The target is an acetyltransferase (GNAT) family protein from Micrococcales.

Target sequence: MEDGPRVASPEDAGTVTGLVVGAFFDDPTWSWAFPDPRARREQHRAFWGLFVEGALRHDWVWLAAGDVATSIWIPPGRSDMSEEQEARMEALLPDILGPGADRVSEALELFEAAHPRDEPHYYLSLLATDPAQRGHGYGLALLADNLRVIDAEGASAYLEASNPANVALYERYGFAQVGAFDLPDGGPTVHTMWRSPRHAR

Starting nanobody, numbered sequentially along the chain: QVQLQESGGGLVQPGGSLRLSCIASGRTDKIILLGWFRQVPGKERTFVSGILIIDDIPYYVNSVKGRFTISRDRAKNTVYLQMNSLKPEDTAVYYCAAEVGSFRNYYWGQGTQVTVSS

The two are predicted to dock like this:
């Protein structure tokens, strides 16, 4: 049953969201952003669900065989969310976090300020492996497959490493660190990384 | 809603100059970047230059660095693009652009034609 990765459809939104929620529960950035572990899973499900819904508009959300990993890409020139979805996010954050919503809003603004604008690129918004399936390289194999498609287009790629432990992993796939920013209130440092087309250089 | 009104396009010889301007109005409080994209017929709009509102740091695509200069009148929500040493490959419709919010949503002007030919 190893047919390679497939593009997710809207019917896959729950599966994709579930993978992200599981994989990011202990992520340094997103556990800092949602600090109550008793509420975090349901807060993350609502939060990531909007990102998944937004990304599914572009046909660049991928599932590895057996649904063991997902990659969520935003193609060049496309938005993460529609204006309607952004309005839903603005309402969601105070609903699920109360005063804690300001911290998440500020973090989102910092991510956007750091996002490069001068060259077209694919944006890896989220990469998640089922925690029960870690250690088999499924997420990295999916990333490699996606990058082969991107390289065939001669396109660049960009990501933020929300967990600094992953910087070295991304470097093995041709990403180089190009910047960093600190999240407020004792939050972690986020590293920004850029990848030029492998076959064009 | 953000409304953008640009002006200043035209026909110019290679090596010439033009100055574009754009006034932003409406709900301008959530604009994070004002700038310019351009579109050649049959191709997607591509970034030319922009200014982040919070710190006035300018950005340029590599093909225009050293030739184009972006500036902003903070009091008037107006952005200017001084285009010097124009080349035929700069021929395009230039759109004023406002990036609003945190998810890469843009508002666009109606566009102004820049034509560089002898």
């Amino acid at each position: 049953m190893e047919d390679g990765p497939r593009v997710a459809s809207p019917e896959d939104a729950g599966t994709v969201t579930g993978l992200v929620v599981g994989a990011f529960f202990d992520d340094p950035t997103w556990s800092w952003a949602f600090p109550d572990p008793r509420a975090r899973r349901e807060q993350h499900r609502a939060f990531w669900g909007l990102f998944v819904e937004g990304a599914l508009r572009h046909d660049w959300v991928w599932l590895a065989a057996g649904d063991v990993a997902t990659s969520i890409w935003i193609p060049p020139g496309r938005s993460d969310m529609s204006e309607e979805q952004e309005a839903r996010m603005e309402a969601l954050l105070p609903d699920i976090l109360g005063p804690g919503a300001d911290r998440v809003s500020e973090a989102l603004e910092l991510f956007e300020a750091a996002h490069p604008r001068d060259e077209p690129h694919y944006y890896l918004s989220l990469l998640a492996t089922d925690p029960a399936q870690r250690g088999h390289g499924y997420g990295l194999a999916l990333l490699a497959d996606n990058l082969r498609v991107i390289d065939a287009e001669g396109a660049s790629a960009y990501l933020e490493a929300s967990n600094p432990a992953n910087v070295a992993l991304y470097e093995r796939y041709g990403f180089a660190q190009v910047g960093a920013f600190d999240l407020p209130d004792g939050g972690p440092t986020v590293h920004t990384m850029w990848r030029s087309p492998r076959h064009a250089r | 809603q953000v409304q953008l009104q640009e002006s200043g396009g035209g026909l110019v010889q290679p090596g010439g100059s033009l100055r574009l301007s754009c006034i932003a109005s409406g709900r301008t409080d959530k604009i994070i970047l004002l700038g310019w994209f351009r579109q050649v017929p049959g191709k997607e709009r591509t970034f030319v230059s922009g200014i982040l509102i919070i710190d006035d740091i300018p950005y340029y695509v590599n093909s225009v660095k050293g030739r184009f200069t972006i500036s902003r009148d903070r009091a008037k929500n107006t952005v200017y693009l001084q285009m010097n040493s124009l080349k035929p490959e700069d021929t395009a419709v230039y759109y004023c652009a406002a990036e609003v919010g945190s998810f890469r949503n843009y508002y666009w002007g109606q566009g102004t034609q820049v034509t560089v030919s002898s």

All structures and binding outcomes here are computed predictions, not measurements.

Step 1 makes D55N, E99Q and S102V in the binder. Asp55 in CDR2 has no steady contact. In CDR3, Glu99 forms a salt bridge with target Arg117 but sits against the like-charged Glu112, while Ser102 packs on target Leu108. The trio likely makes a tighter binder than the start, and it becomes the running best. Gln99 hydrogen-bonds to both Glu112 and Arg117, Val102 extends the packing to target Glu109 and Glu112, and Asn55 stays clear. Relieved repulsion and fuller packing are plausible reasons, though their shares are unknown.

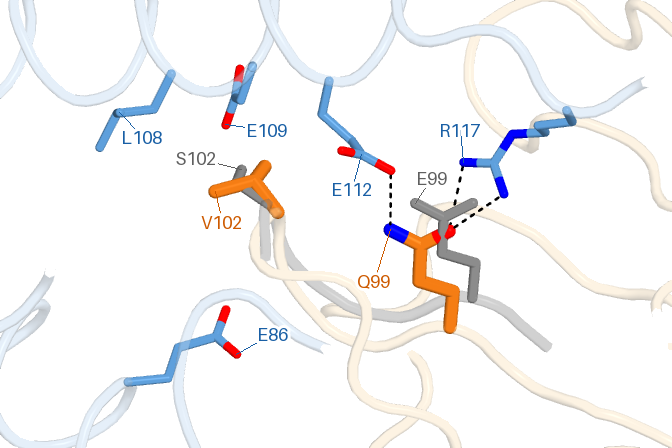
S102V and E99Q, old side chains gray and new ones orange, with target Glu86, Leu108, Glu109, Glu112 and Arg117 in blue. Each close-up shows one of several predicted models, with close polar atoms joined by dashes; the text follows the consensus of the predictions, so the two can differ.

Step 2 tries F103H, R104Y and Y106N, all in CDR3. Phe103 packs among target Phe51, Asp80, Met81, Glu86, Met89 and Leu108. Arg104 pairs with target Asp80 and hydrogen-bonds to His115, and Tyr106 hydrogen-bonds to target Arg117. This set is predicted to fall far short of the running best. No reliable binding pose emerges, perhaps because a polar ring enters a partly greasy pocket just as a salt bridge disappears.

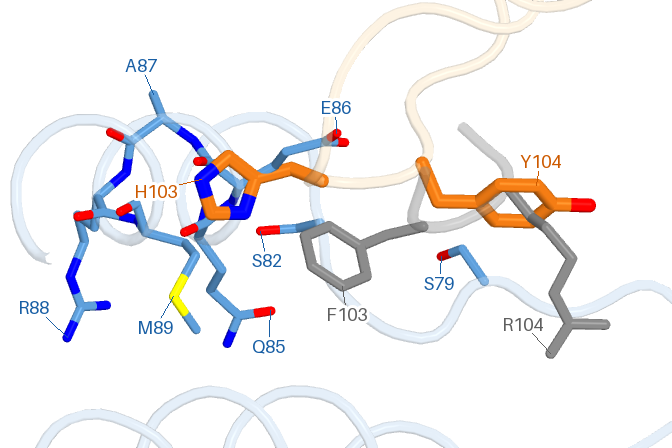
F103H and R104Y laid onto the earlier design's pose, near target Ser79, Ser82, Glu86 and Met89.

Step 3 combines F103L with R104Y, replacing the same pocket ring and the arginine paired with target Asp80. The variant should bind much less tightly than the running best. Again the model cannot place it confidently. Leucine keeps position 103 hydrophobic, so greasiness there seems insufficient without the ring and the neighboring charge.

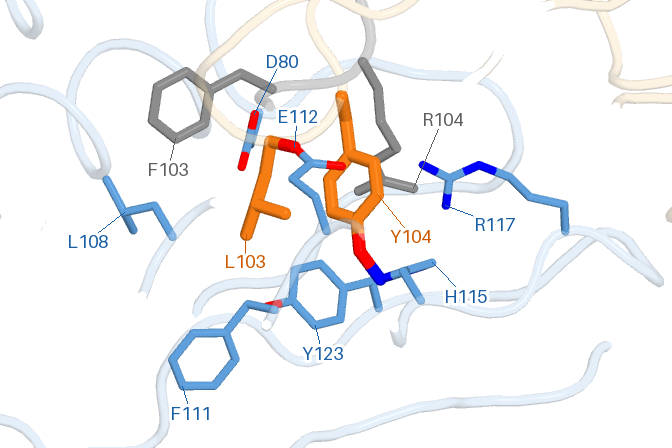
F103L and R104Y with target Asp80, Leu108, Glu112, His115 and Arg117.

Step 4 brings G101R, R104N and N105I. Besides Arg104, it replaces Gly101, which grazes target Glu86, and Asn105, which hydrogen-bonds to target Ser79, Glu86 and the Met81 backbone. With these mutations, the target is expected to be held far more weakly. There is no dependable pose to inspect, but isoleucine cannot make Asn105's side-chain hydrogen bonds, and an arginine at 101 apparently does not compensate.

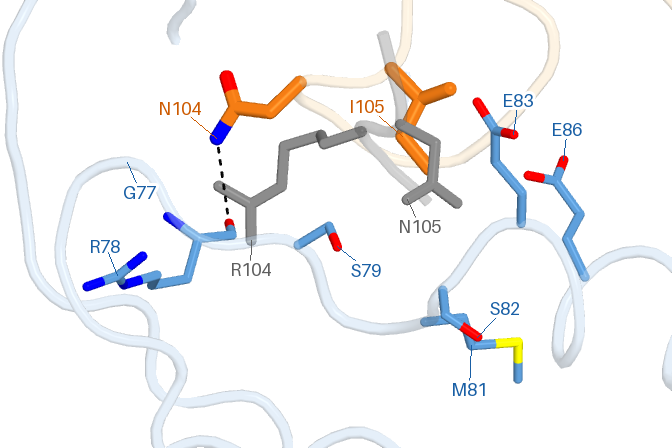
R104N and N105I with target Arg78, Ser79, Met81, Glu83 and Glu86.

Step 5 makes I53W and I54K in CDR2, where neither isoleucine steadily touches the target. The pair likely leaves binding about as tight as in the running best, which stays. The new residues also make no steady contact, which probably explains the tolerance for extra bulk and charge.

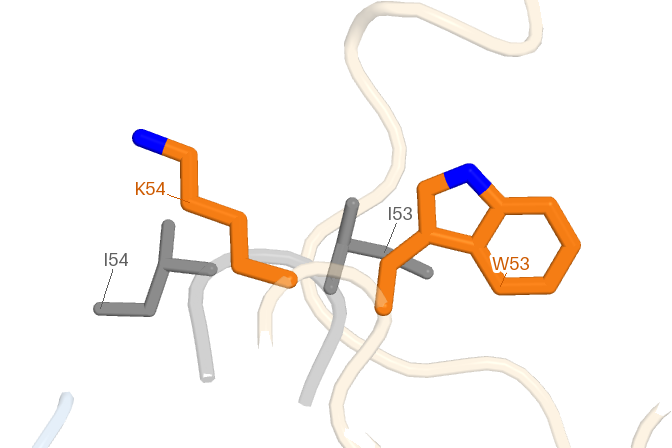
I53W and I54K, with no target residue close enough to draw.

Step 6 pairs L52E with F103Y. Leu52 in CDR2 only brushes target Arg117, and Phe103 fills the pocket by target Phe51. This set roughly matches the running best in predicted binding and is not kept. Glu52 finds no partner, while Tyr103 retains most of the packing, except on target Met89, and the backbone hydrogen bond to Asp80. The pocket seems to accept either six-membered ring.

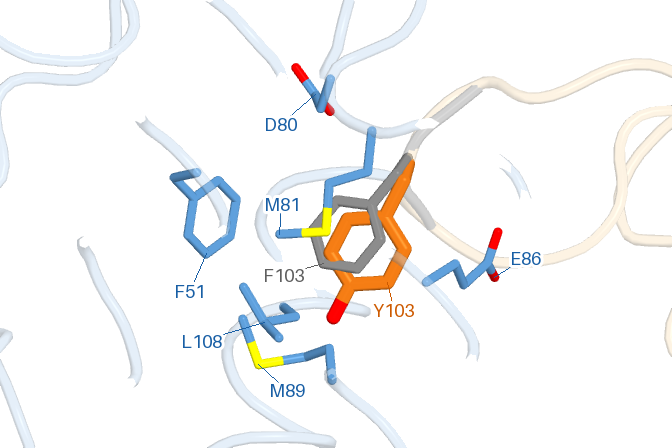
F103Y with target Phe51, Asp80, Met81, Glu86, Met89 and Leu108.

Step 7 tries G101S and F103L, changing the glycine beside target Glu86 and the pocket ring. The variant should bind less tightly than the running best. Ser101 gains a hydrogen bond to Glu86, but Val102 loses its backbone bond to that residue, and Leu103 does not reach target Met89 or Leu108. An underfilled pocket may be the cost. Since Leu103 still docks here, R104Y probably contributed to the collapse in step 3.

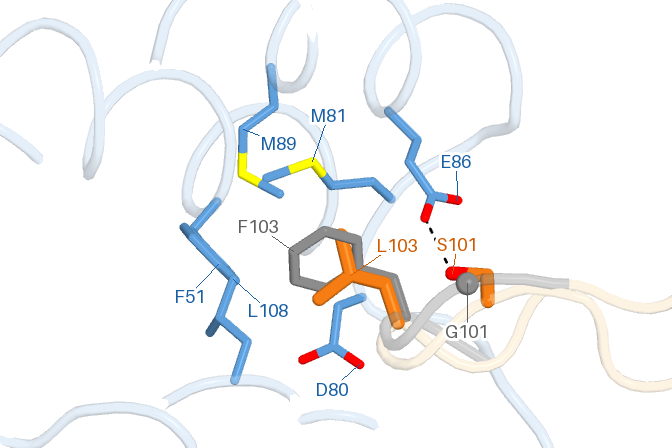
F103L and G101S with target Phe51, Met81, Glu86, Met89 and Leu108.

Step 8 makes Q99K and Y106N. Gln99 links target Glu112 and Arg117, and Tyr106 also bonds to Arg117. With both swapped, the predicted hold on the target is far weaker. Lys99 forms a salt bridge with Glu112 but lies near the positive Arg117, and Asn106 loses contact. Arg117 thus trades hydrogen bonds for a repulsive neighbor, which likely outweighs the new pairing.

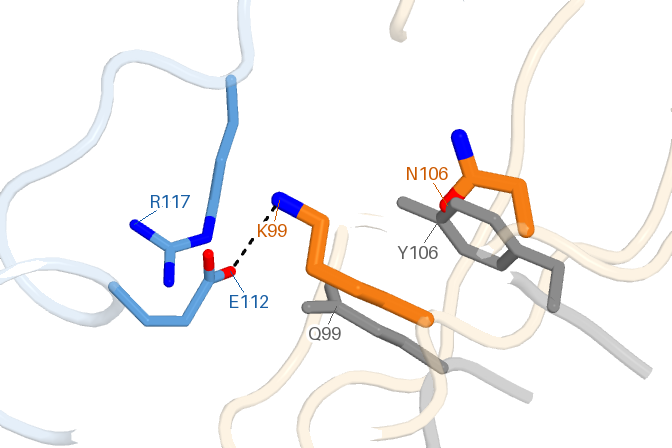
Q99K and Y106N with target Glu112 and Arg117.

Step 9 combines L33D, Q99H and V100K. Leu33 in CDR1 packs on target Arg117, Gln99 bonds to it and to Glu112, and Val100 skims target Glu86. Together they likely make a much looser binder than the running best. Asp33 forms a salt bridge with Arg117, His99 bonds only to Glu112, and Lys100 still hardly meets Glu86. Breaking the link through position 99 may be responsible.

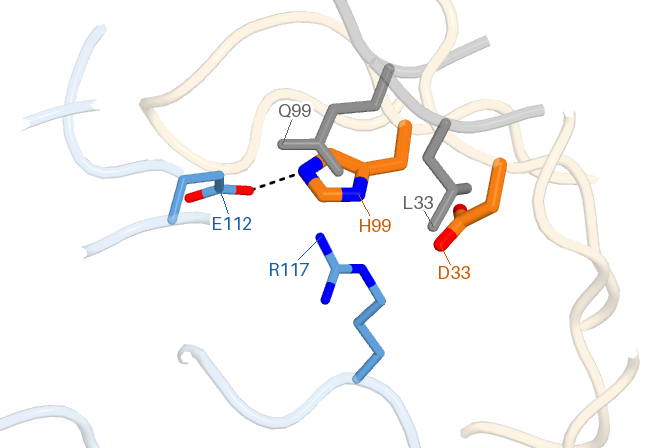
Q99H and L33D with target Glu112 and Arg117.

Step 10 tries R104Y and N105V, replacing the polar pair that grips target Ser79, Asp80, Met81, Glu86 and His115. In predicted binding, this set trails the running best badly. No convincing pose is found even with Phe103 intact, suggesting that the ring needs its polar neighbors.

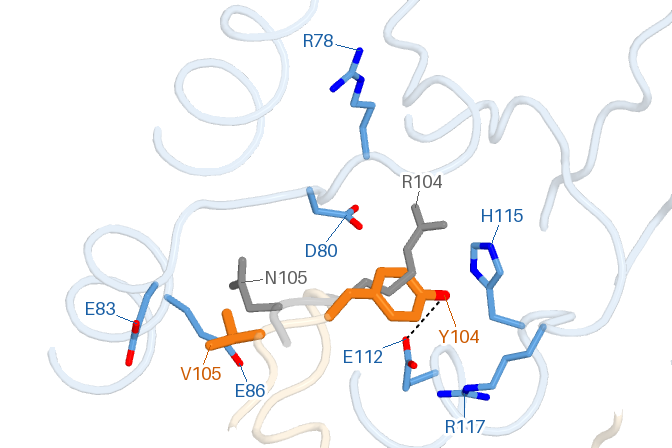
R104Y and N105V with target Asp80, Glu83, Glu86, His115 and Arg117.

Step 11 makes D29S and L33D in CDR1. Asp29 has no steady partner, and Leu33 rests on target Arg117. The variant should bind about as well as the running best, which is retained. Asp33 again pairs with Arg117, apparently just offsetting lost contacts such as binder Phe47's packing on that residue. That points to His99 or Lys100 as the trouble in step 9.

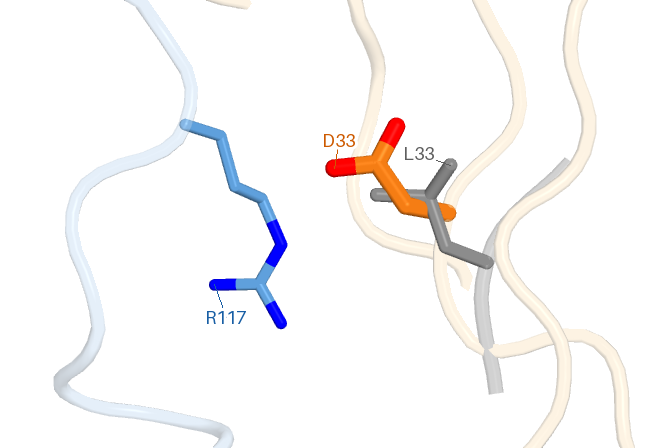
L33D with target Arg117.

Step 12 brings V102H, R104S and N105F. Val102 packs on the target helix bearing Leu108, Glu109 and Glu112, while Arg104 and Asn105 bond to the target loop around Asp80. With this set, the target is expected to be held much more weakly. The model settles on no trustworthy pose, plausibly because close packing and polar anchoring are disturbed together.

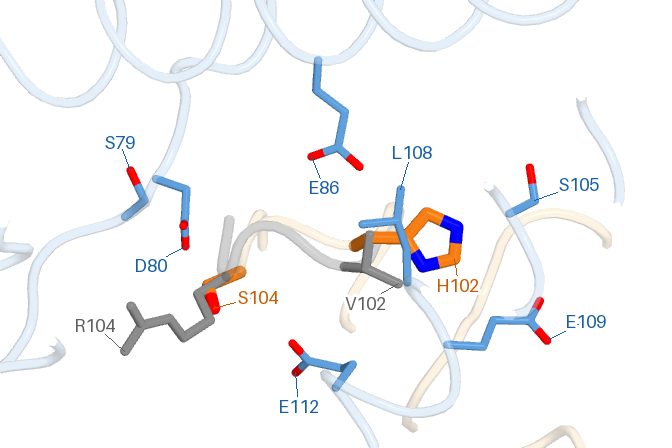
V102H and R104S with target Asp80, Glu86, Leu108, Glu109 and Glu112.

Step 13 makes K30R and I32F in CDR1. In the running best, Lys30 and Ile32 only graze target Glu90 and Glu112, respectively. The pair likely makes a much tighter binder, and it becomes the new running best. Arg30 forms a salt bridge with Glu90, and Phe32 lies on target Glu109, Glu112 and Ala113. Binder Arg104 also switches its salt bridge from Asp80 to Glu112. Turning marginal contacts into firm ones probably explains the gain, though neither mutation is tested alone.

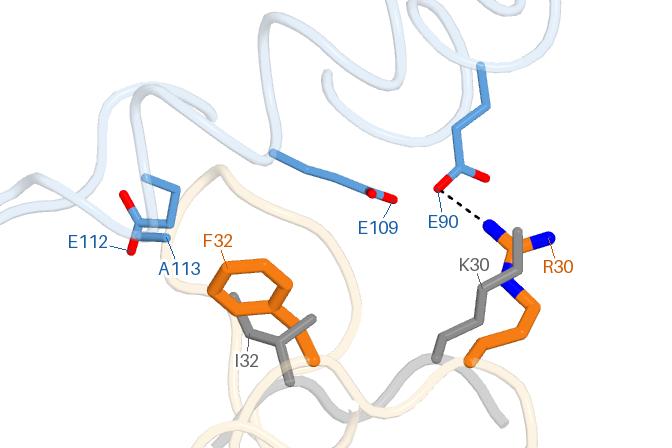
I32F and K30R with target Glu90, Glu109, Glu112 and Ala113.

Step 14 tries F32D and F103V, replacing the rings on the target's Glu109 helix and in its Phe51 pocket. This set is predicted to perform far below the running best. It yields no confident pose. Aspartate would face target glutamates, and valine is probably too small for the pocket.

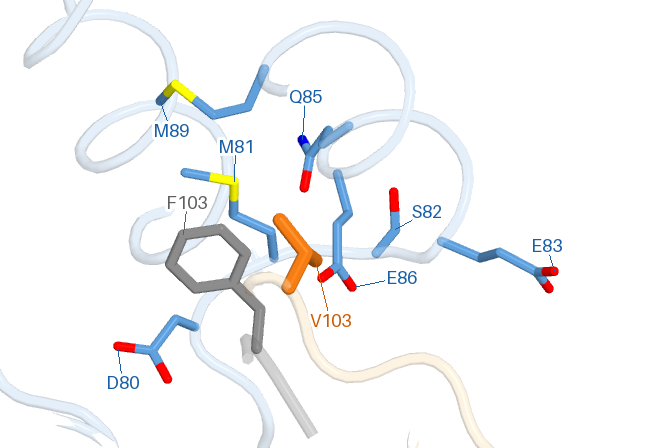
F103V laid onto the earlier design's pose, near target Asp80, Met81, Glu86 and Met89.

Step 15 combines F32W, L33N and Y106H. Phe32 covers target Glu109, Glu112 and Ala113, while Leu33 and Tyr106 both engage target Arg117. The variant should bind far less tightly than the running best. Asn33 hydrogen-bonds to Arg117, but His106 and Gln99 lose their bonds to it, and Trp32 misses Glu112. The frayed network around Arg117 is a likely cause, and the larger ring may fit poorly too.

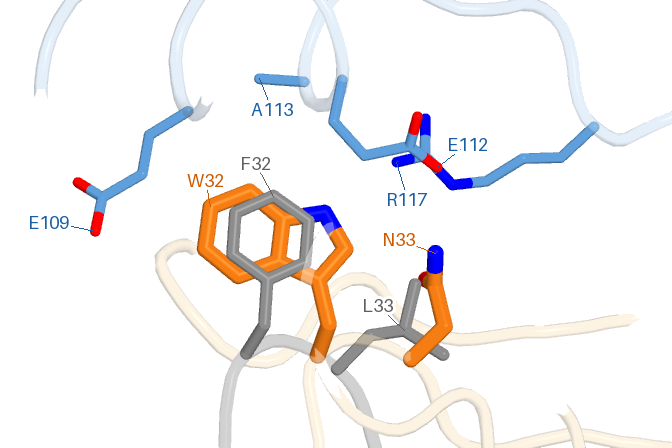
F32W and L33N with target Glu109, Glu112, Ala113 and Arg117.

Step 16 makes Q99E and V102S, restoring the starting residues where Gln99 links target Glu112 and Arg117 and Val102 packs on the helix. With these reversions, the predicted grip on the target is weaker. Glu99 regains its salt bridge to Arg117 along with its repulsion from Glu112, and Ser102 misses target Leu108 and Glu109. This supports crediting the two CDR3 mutations jointly in step 1.

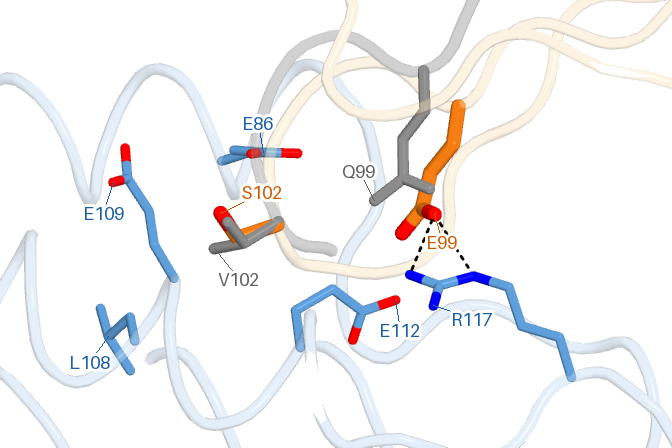
V102S and Q99E with target Glu86, Leu108, Glu109, Glu112 and Arg117.

The best design overall comes from step 13. It carries K30R, I32F, D55N, E99Q and S102V, and is predicted to bind far better than the start.

Final sequence: QVQLQESGGGLVQPGGSLRLSCIASGRTDRIFLLGWFRQVPGKERTFVSGILIINDIPYYVNSVKGRFTISRDRAKNTVYLQMNSLKPEDTAVYYCAAQVGVFRNYYWGQGTQVTVSS

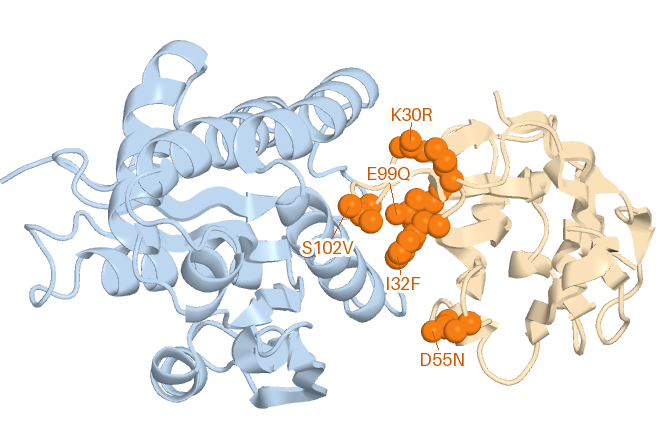
The final complex, target pale blue and binder pale orange, with side chains that differ from the start as orange spheres.

For this target, the predictions favor a binder whose CDR3 combines packing with polar anchors. Position 103 wants phenylalanine or tyrosine by target Phe51 and Met81, and valine suits 102 against the Leu108 helix. Arg104 and Asn105 face acidic residues and look worth keeping, since every variant replacing either loses its pose, although each has other mutations too. Neutral Gln99 suits the gap between oppositely charged target Glu112 and Arg117, with Tyr106 also bonding to Arg117. In CDR1, the favored pair is Arg30 toward target Glu90 and Phe32 on the helix.

The predictions argue against a charge at binder position 99, smaller side chains at 103 or 106, and an acid at 32. Changes at 53 and 54 appear to offer little, and a new salt bridge seems no help when it costs the contacts around it.